Designing a minibinder against a bacterial 8-oxo-dGTP diphosphatase

A tyrosine with a histidine close by marks this site on a bacterial 8-oxo-dGTP diphosphatase, offering both a ring to pack against and a hydroxyl for hydrogen bonding.

Target sequence: MQPIDVTCAIIERDDQILIAQRSESMSLPLKWEFPGGKIRAGESPSDCLVREIDEELGVKVTVVAALPLVTHHYPEIAVTLHPFVCTQISGDLVLAEHVDCCWVNLESLSSYDLAAADIPVVQSYARYRRNERAE

Starting binder sequence: GESRRERWEREFPESIRKRDEYRKKSRAYFKELRAKHGKTAGLSDAEFRRLKKLLQAYDYYKEKAEMLERLLQ

A model of the two together, with the target as the first chain:
């Protein structure tokens, strides 16, 4: 079976970004993640991201930048993340799939227990932010 | 009470066992999905969320085991 392709949304508001917790803990401490979902057959990654954010959070977003793909390897399964920086166009947050969400500063992310697959995405986003501010 | 090192020594084998448990569970579910669909594009959103939950549990215990291994050196 091919690697599973998923989207990963870094939704910016001012200097903050959105992280969220899902409800499906297996008796574990809940991990925080960038919201997103599985890319469907025939769907572009950016269309998937816009659809998933609308479905999961009730907001309309527009993609500002694509960040490098990240492949996370499990023993028998690989998942490839398609990360995008995006901004909210409209809507108010409604948590359809998550139990909590927070707007956080980039420098505060180290205090949150992020999903392992999202950690390389944070590094790419930090580089993106530095490049934006230098310009 | 229990010292920090005593806690690490208790939790390390538990973390290994749980890591392996979730590896087995995620592998079994993925095999079921492969038999049903053949391709990852065929997975439903619900099927993917269940698989992701199992994979994230595996990651948690893998990371915990790796951290404890370093602390117990």
């Amino acid at each position: 079976m091919q690697p599973i392709d998923v989207t990963c949304a870094i939704i910016e508001r001012d200097d903050q970004i959105l992280i969220a917790q899902r409800s499906e803990s297996m008796s574990l401490p809940l991990k925080w993640e960038f919201p997103g979902g599985k890319i469907r057959a025939g769907e572009s990654p950016s269309d998937c991201l816009v659809r998933e954010i609308d479905e999961e959070l009730g907001v309309k977003v527009t993609v500002v930048a694509a960040l490098p793909l990240v492949t996370h390897h499990y023993p028998e399964i690989a998942v490839t993340l398609h990360p995008f920086v995006c901004t909210q166009i409209s809507g108010d947050l409604v948590l359809a799939e998550h139990v909590d969400c927070c707007w956080v500063n980039l420098e505060s992310l180290s205090s949150y227990d992020l999903a392992a697959a999202d950690i390389p995405v944070v590094q790419s986003y930090a580089r993106y932010r530095r490049n934006e501010r230098a310009e | 009470g229990e010292s920090r090192r005593e806690r690490w020594e208790r939790e390390f084998p538990e973390s290994i066992r749980k890591r392996d448990e979730y590896r087995k569970k995620s592998r079994a579910y993925f095999k079921e999905l492969r038999a049903k669909h053949g391709k990852t594009a065929g997975l439903s959103d619900a099927e993917f969320r269940r698989l992701k939950k199992l994979l994230q549990a595996y990651d948690y215990y893998k990371e915990k085991a790796e951290m404890l291994e370093r602390l117990l050196q």

The tyrosine is Y74, which lies on the target's strands along with I4, V6, K38, H72, I77 and V79. The 73-residue binder meets the site with two helices and the loop between them. Each candidate is made from, and compared with, the best design so far, called the template. All structures here are computed rather than measured, as is every gain, loss or lack of change in binding.

What follows from D to H at position 59? In the binder's second helix, D59 rests against target Y74 and hydrogen bonds to it and to H72.

Prediction: The candidate is predicted to bind far more weakly, and the template stays. No reliable pose emerges, but a bulkier, mostly neutral ring may be a poor substitute for a carboxylate.

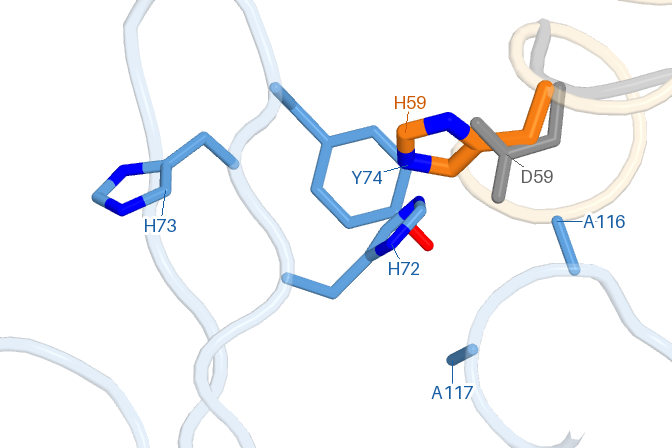
D to H at position 59, laid onto the template's pose, with the old side chain gray, the new one orange and target residues, including H72 and Y74, blue. The close-ups each come from a single predicted structure, whose polar contacts are dashed; the discussion ignores those that don't recur across predictions.

How does Y to G at position 61 fare? This second-helix tyrosine lies against L28 in a target loop.

Prediction: Predicted binding is much weaker, so Y61 remains. The binder cannot be placed with confidence. Glycine removes the ring covering L28 and may also loosen the helix.

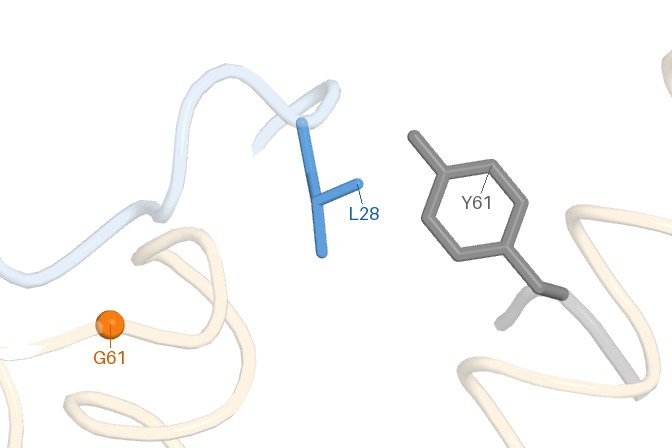
Y to G at position 61, laid onto the template's pose beside target L28.

What about R to V at position 27, where the first-helix arginine leans on target E76?

Prediction: Predicted binding is improved, and this becomes the template. V27 still touches E76. Binder F30 gains contact with target I4, and binder T40 with target P3, while binder R23 loses its salt bridge to E76. The smaller side chain may let the binder settle more snugly.

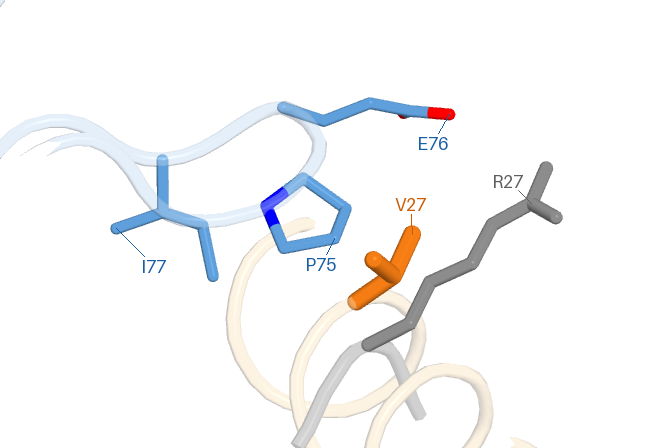
R to V at position 27, with target P75, E76 and I77.

What happens with R to Q at position 34 plus K to L at position 39? First-helix R34 has no lasting target contact, and loop residue K39 only grazes target Q2.

Prediction: Predicted binding is essentially unchanged, and neither replacement is kept. The new residues engage the target as little as the old, which probably explains the indifference.

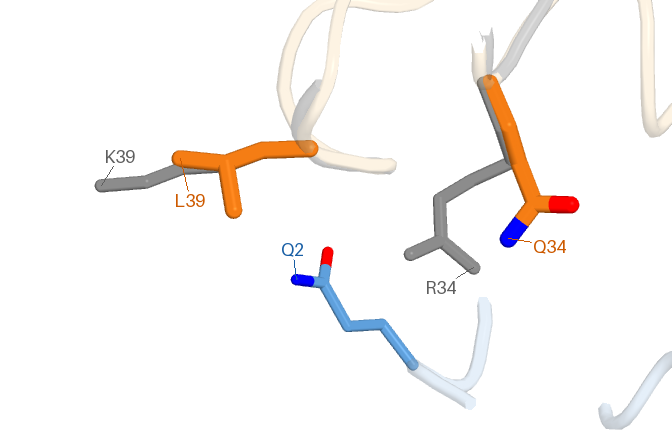
R to Q at position 34 and K to L at position 39, with target Q2.

What does D to Q at position 45 do? This second-helix aspartate forms salt bridges with target R40 and R51 but sits near the target's acidic E52 and E55.

Prediction: The candidate is predicted to bind about as tightly, so D45 stays. Q45 hydrogen bonds to the backbone of target K38. Binder R49 gains salt bridges to target E56 and E97 but nears the positive R22, while binder L43 loses its hold on K38. Gains and losses plausibly cancel.

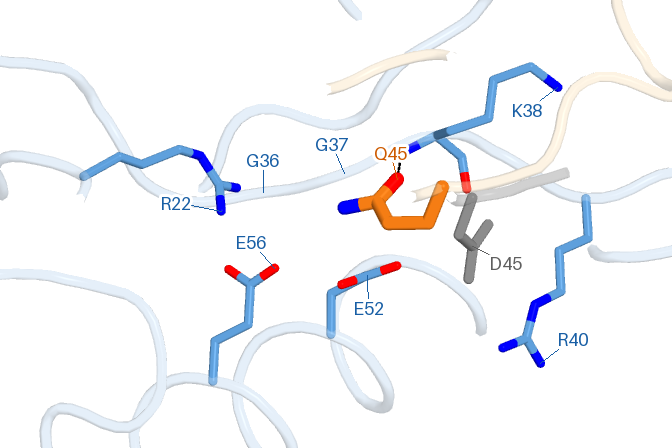
D to Q at position 45, with target R22, K38, R40, E52 and E56.

How does D to Y at position 59 compare? In this template, the aspartate touches target Y74 and hydrogen bonds to it.

Prediction: Predicted binding is greatly reduced, and the candidate is set aside. There is no dependable pose to inspect. As with histidine, a large ring lacking negative charge seems ill suited here.

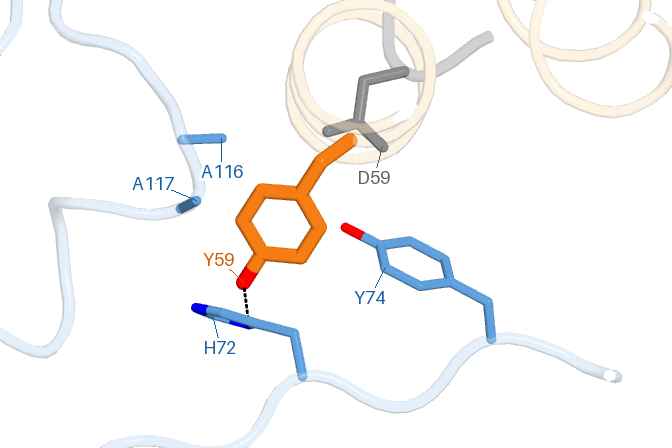
D to Y at position 59, with target H72, Y74, A116 and A117.

What comes of S to V at position 26 with L to E at position 43? First-helix S26 brushes target I77, while loop residue L43 lies against target K38 and bonds to it through its own backbone.

Prediction: The pair is predicted to bind more weakly and is dropped. V26 still only brushes I77. E43 forms a salt bridge with K38, but the backbone hydrogen bond goes, as do the contacts of binder F30 and T40 with target I4 and P3. A disturbed loop may outweigh the new charge pair, though neither replacement is tested alone.

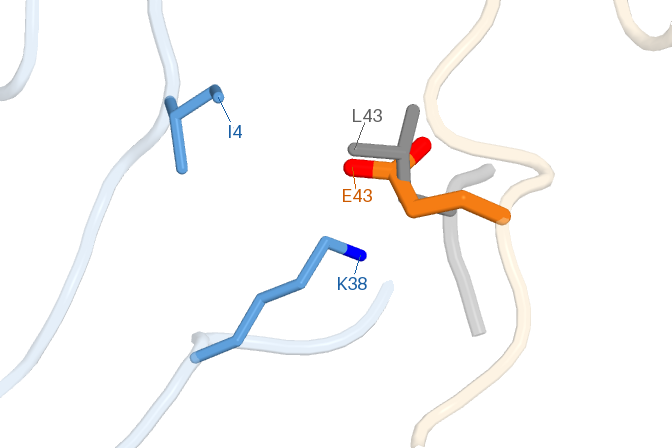
L to E at position 43, with target I4 and K38.

And A to L at position 41 together with D to Y at position 59? The binder's loop alanine touches the target's own A41 and makes a backbone hydrogen bond to target K38, while D59 engages target Y74.

Prediction: Predicted binding is far weaker, with no trustworthy pose, and the template stands. Tyrosine at 59 gives a large loss alone, so the leucine's effect cannot be read.

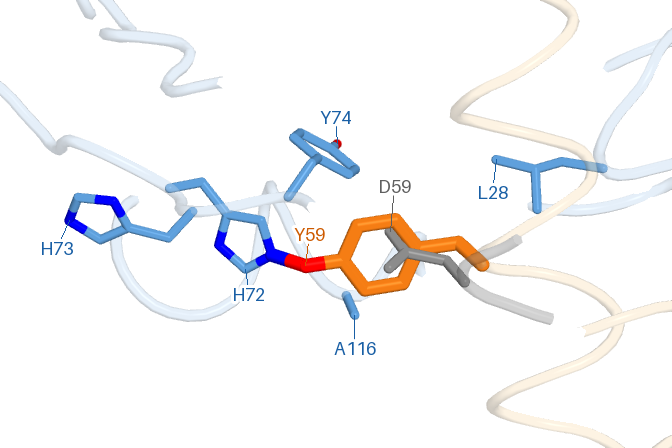
D to Y at position 59, with target L28, H72 and Y74.

What is the effect of Q to E at position 56, where the second-helix glutamine rests on target R22?

Prediction: Predicted binding is sharply reduced, so the binder keeps Q56. The glutamate forms a salt bridge with target R22, hydrogen bonds to S27 and touches L28, yet binder Y22 and L54 both lose target M26. That lost packing may matter, but the contacts do not clearly explain so large a drop.

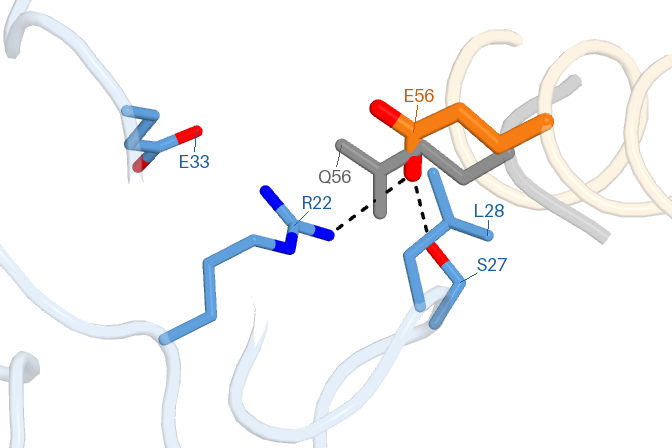
Q to E at position 56, with target R22, S27, L28 and E33.

How does L to F at position 55 turn out? This second-helix leucine nestles against target Y74 and I77.

Prediction: The candidate is predicted to bind much more weakly and is not kept. Its placement is uncertain, but a rigid ring may not fit where the branched leucine does.

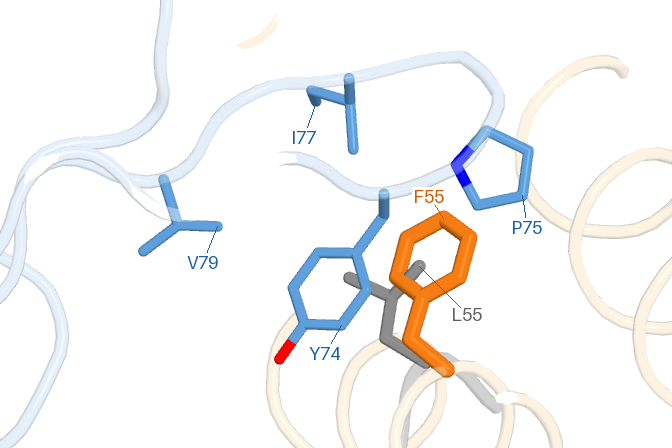
L to F at position 55, with target Y74, P75, I77 and V79.

What about L to K at position 55 with D to L at position 59? Both original residues touch target Y74, the aspartate also hydrogen bonding to it and the leucine reaching I77.

Prediction: Predicted binding is far weaker, and both replacements are discarded. No pose is reliable. Putting a charge on a nonpolar patch and removing a hydrogen-bonding acid could each contribute.

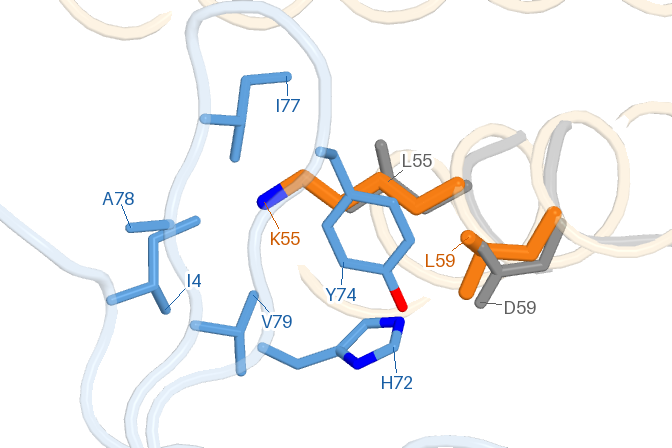
L to K at position 55 and D to L at position 59, laid onto the template's pose near target H72, Y74 and I77.

What follows from F to W at position 48, where the second-helix phenylalanine covers target I4, V6 and K38?

Prediction: This candidate is predicted to bind more tightly and becomes the template. W48 keeps those contacts and also reaches target V79. Its larger ring probably covers this largely nonpolar strand surface more fully.

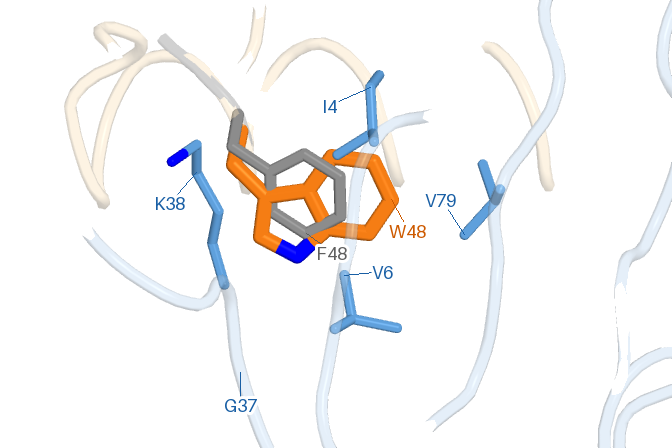
F to W at position 48, with target I4, V6, K38 and V79.

How does D to E at position 59 fare? Here the aspartate hydrogen bonds to target H72 and Y74 and lies against the tyrosine.

Prediction: Predicted binding is stronger, and E59 is carried forward. It keeps the H72 hydrogen bond but loses the Y74 contacts, so contacts alone do not explain the gain. The longer side chain may present the same charge to H72 at a better angle.

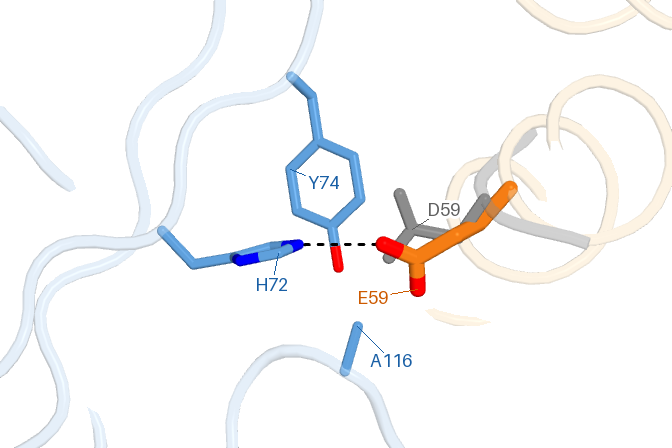
D to E at position 59, with target H72, Y74 and A116.

What happens with R to A at position 23 plus L to I at position 43? First-helix R23 touches target P75, and L43 holds target K38 through packing and a backbone hydrogen bond.

Prediction: Predicted binding is improved, and both replacements enter the template. A23 still meets P75, while I43 keeps the K38 contacts and adds target I4. Better loop packing or shedding a long, flexible arginine could help, but their shares cannot be separated.

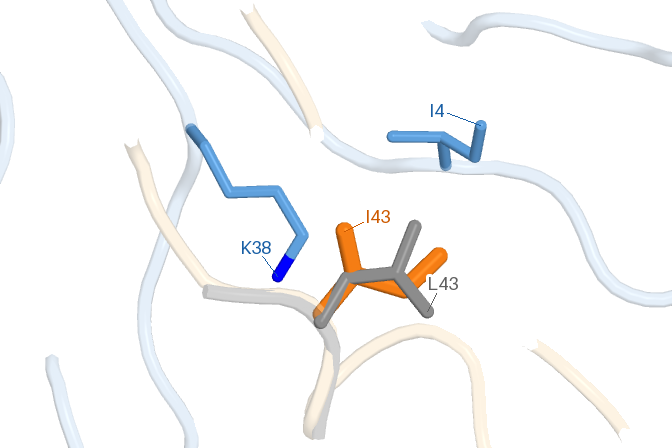
L to I at position 43, with target I4 and K38.

What comes of F to V at position 30 with E to N at position 59? First-helix F30 spans target I4 and I77, and E59 hydrogen bonds to target H72.

Prediction: The pair is predicted to bind far more weakly, leaving the template as it is. V30 touches I77 but not I4, and N59 loses H72, only skimming target Y74 and A116. Binder K31 also loses its salt bridge to target E76. Either the missing ring or the missing acid, or both, could be responsible.

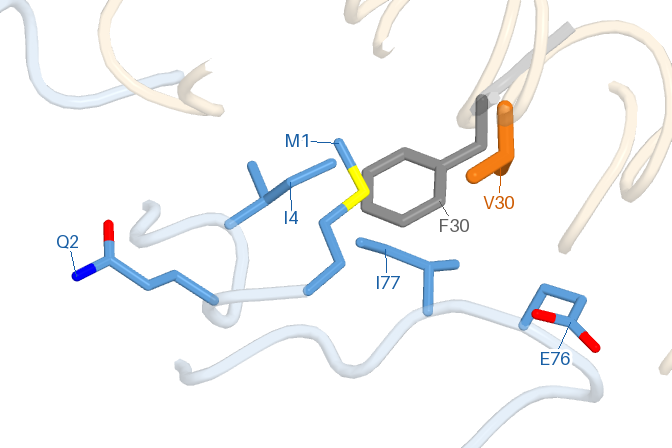
F to V at position 30, with target M1, I4, E76 and I77.

What does W to Y at position 48 do, given that the tryptophan covers target I4, V6, K38 and V79?

Prediction: Predicted binding is about the same, and W48 stays. Y48 keeps all but V79, which suggests that reaching V79 is not essential and that either ring covers the patch well enough.

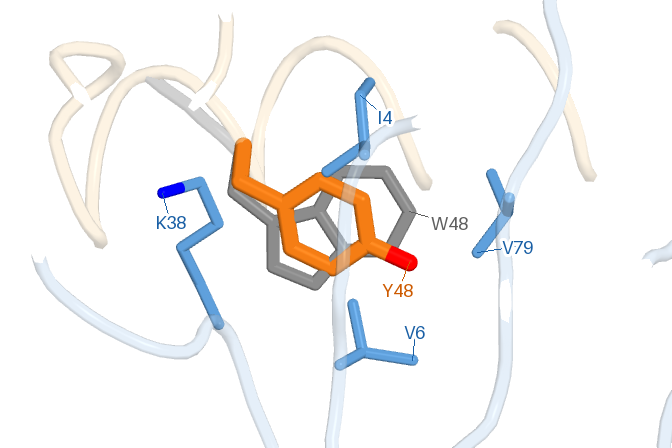
W to Y at position 48, with target I4, V6, K38 and V79.

The best design overall differs from the start by A23, V27, I43, W48 and E59, and is predicted to bind far more tightly.

Final binder sequence: GESRRERWEREFPESIRKRDEYAKKSVAYFKELRAKHGKTAGISDAEWRRLKKLLQAYEYYKEKAEMLERLLQ

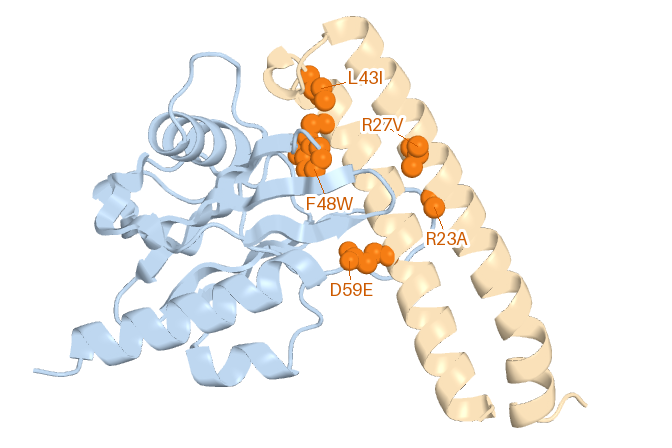
The final complex, with the target pale blue, the binder pale orange and side chains that differ from the start as orange spheres.

For this target, the predictions favor an acid at binder position 59, preferably glutamate, facing target H72. They favor leucine at 55 against target Y74 and I77, tyrosine at 61 on target L28, and tryptophan or tyrosine at 48 over target I4, V6 and K38. Valine at 27 adds support, as does alanine at 23 combined with isoleucine at 43, in a binder whose loop backbone bonds to target K38. Binder positions 34, 39 and 45 tolerate the replacements tried.

The predictions disfavor rings at binder position 59, phenylalanine at 55, glycine at 61 and glutamate at 56, along with every pairing tried that removes the acid at 59. They also warn against gaining a salt bridge at the expense of existing packing.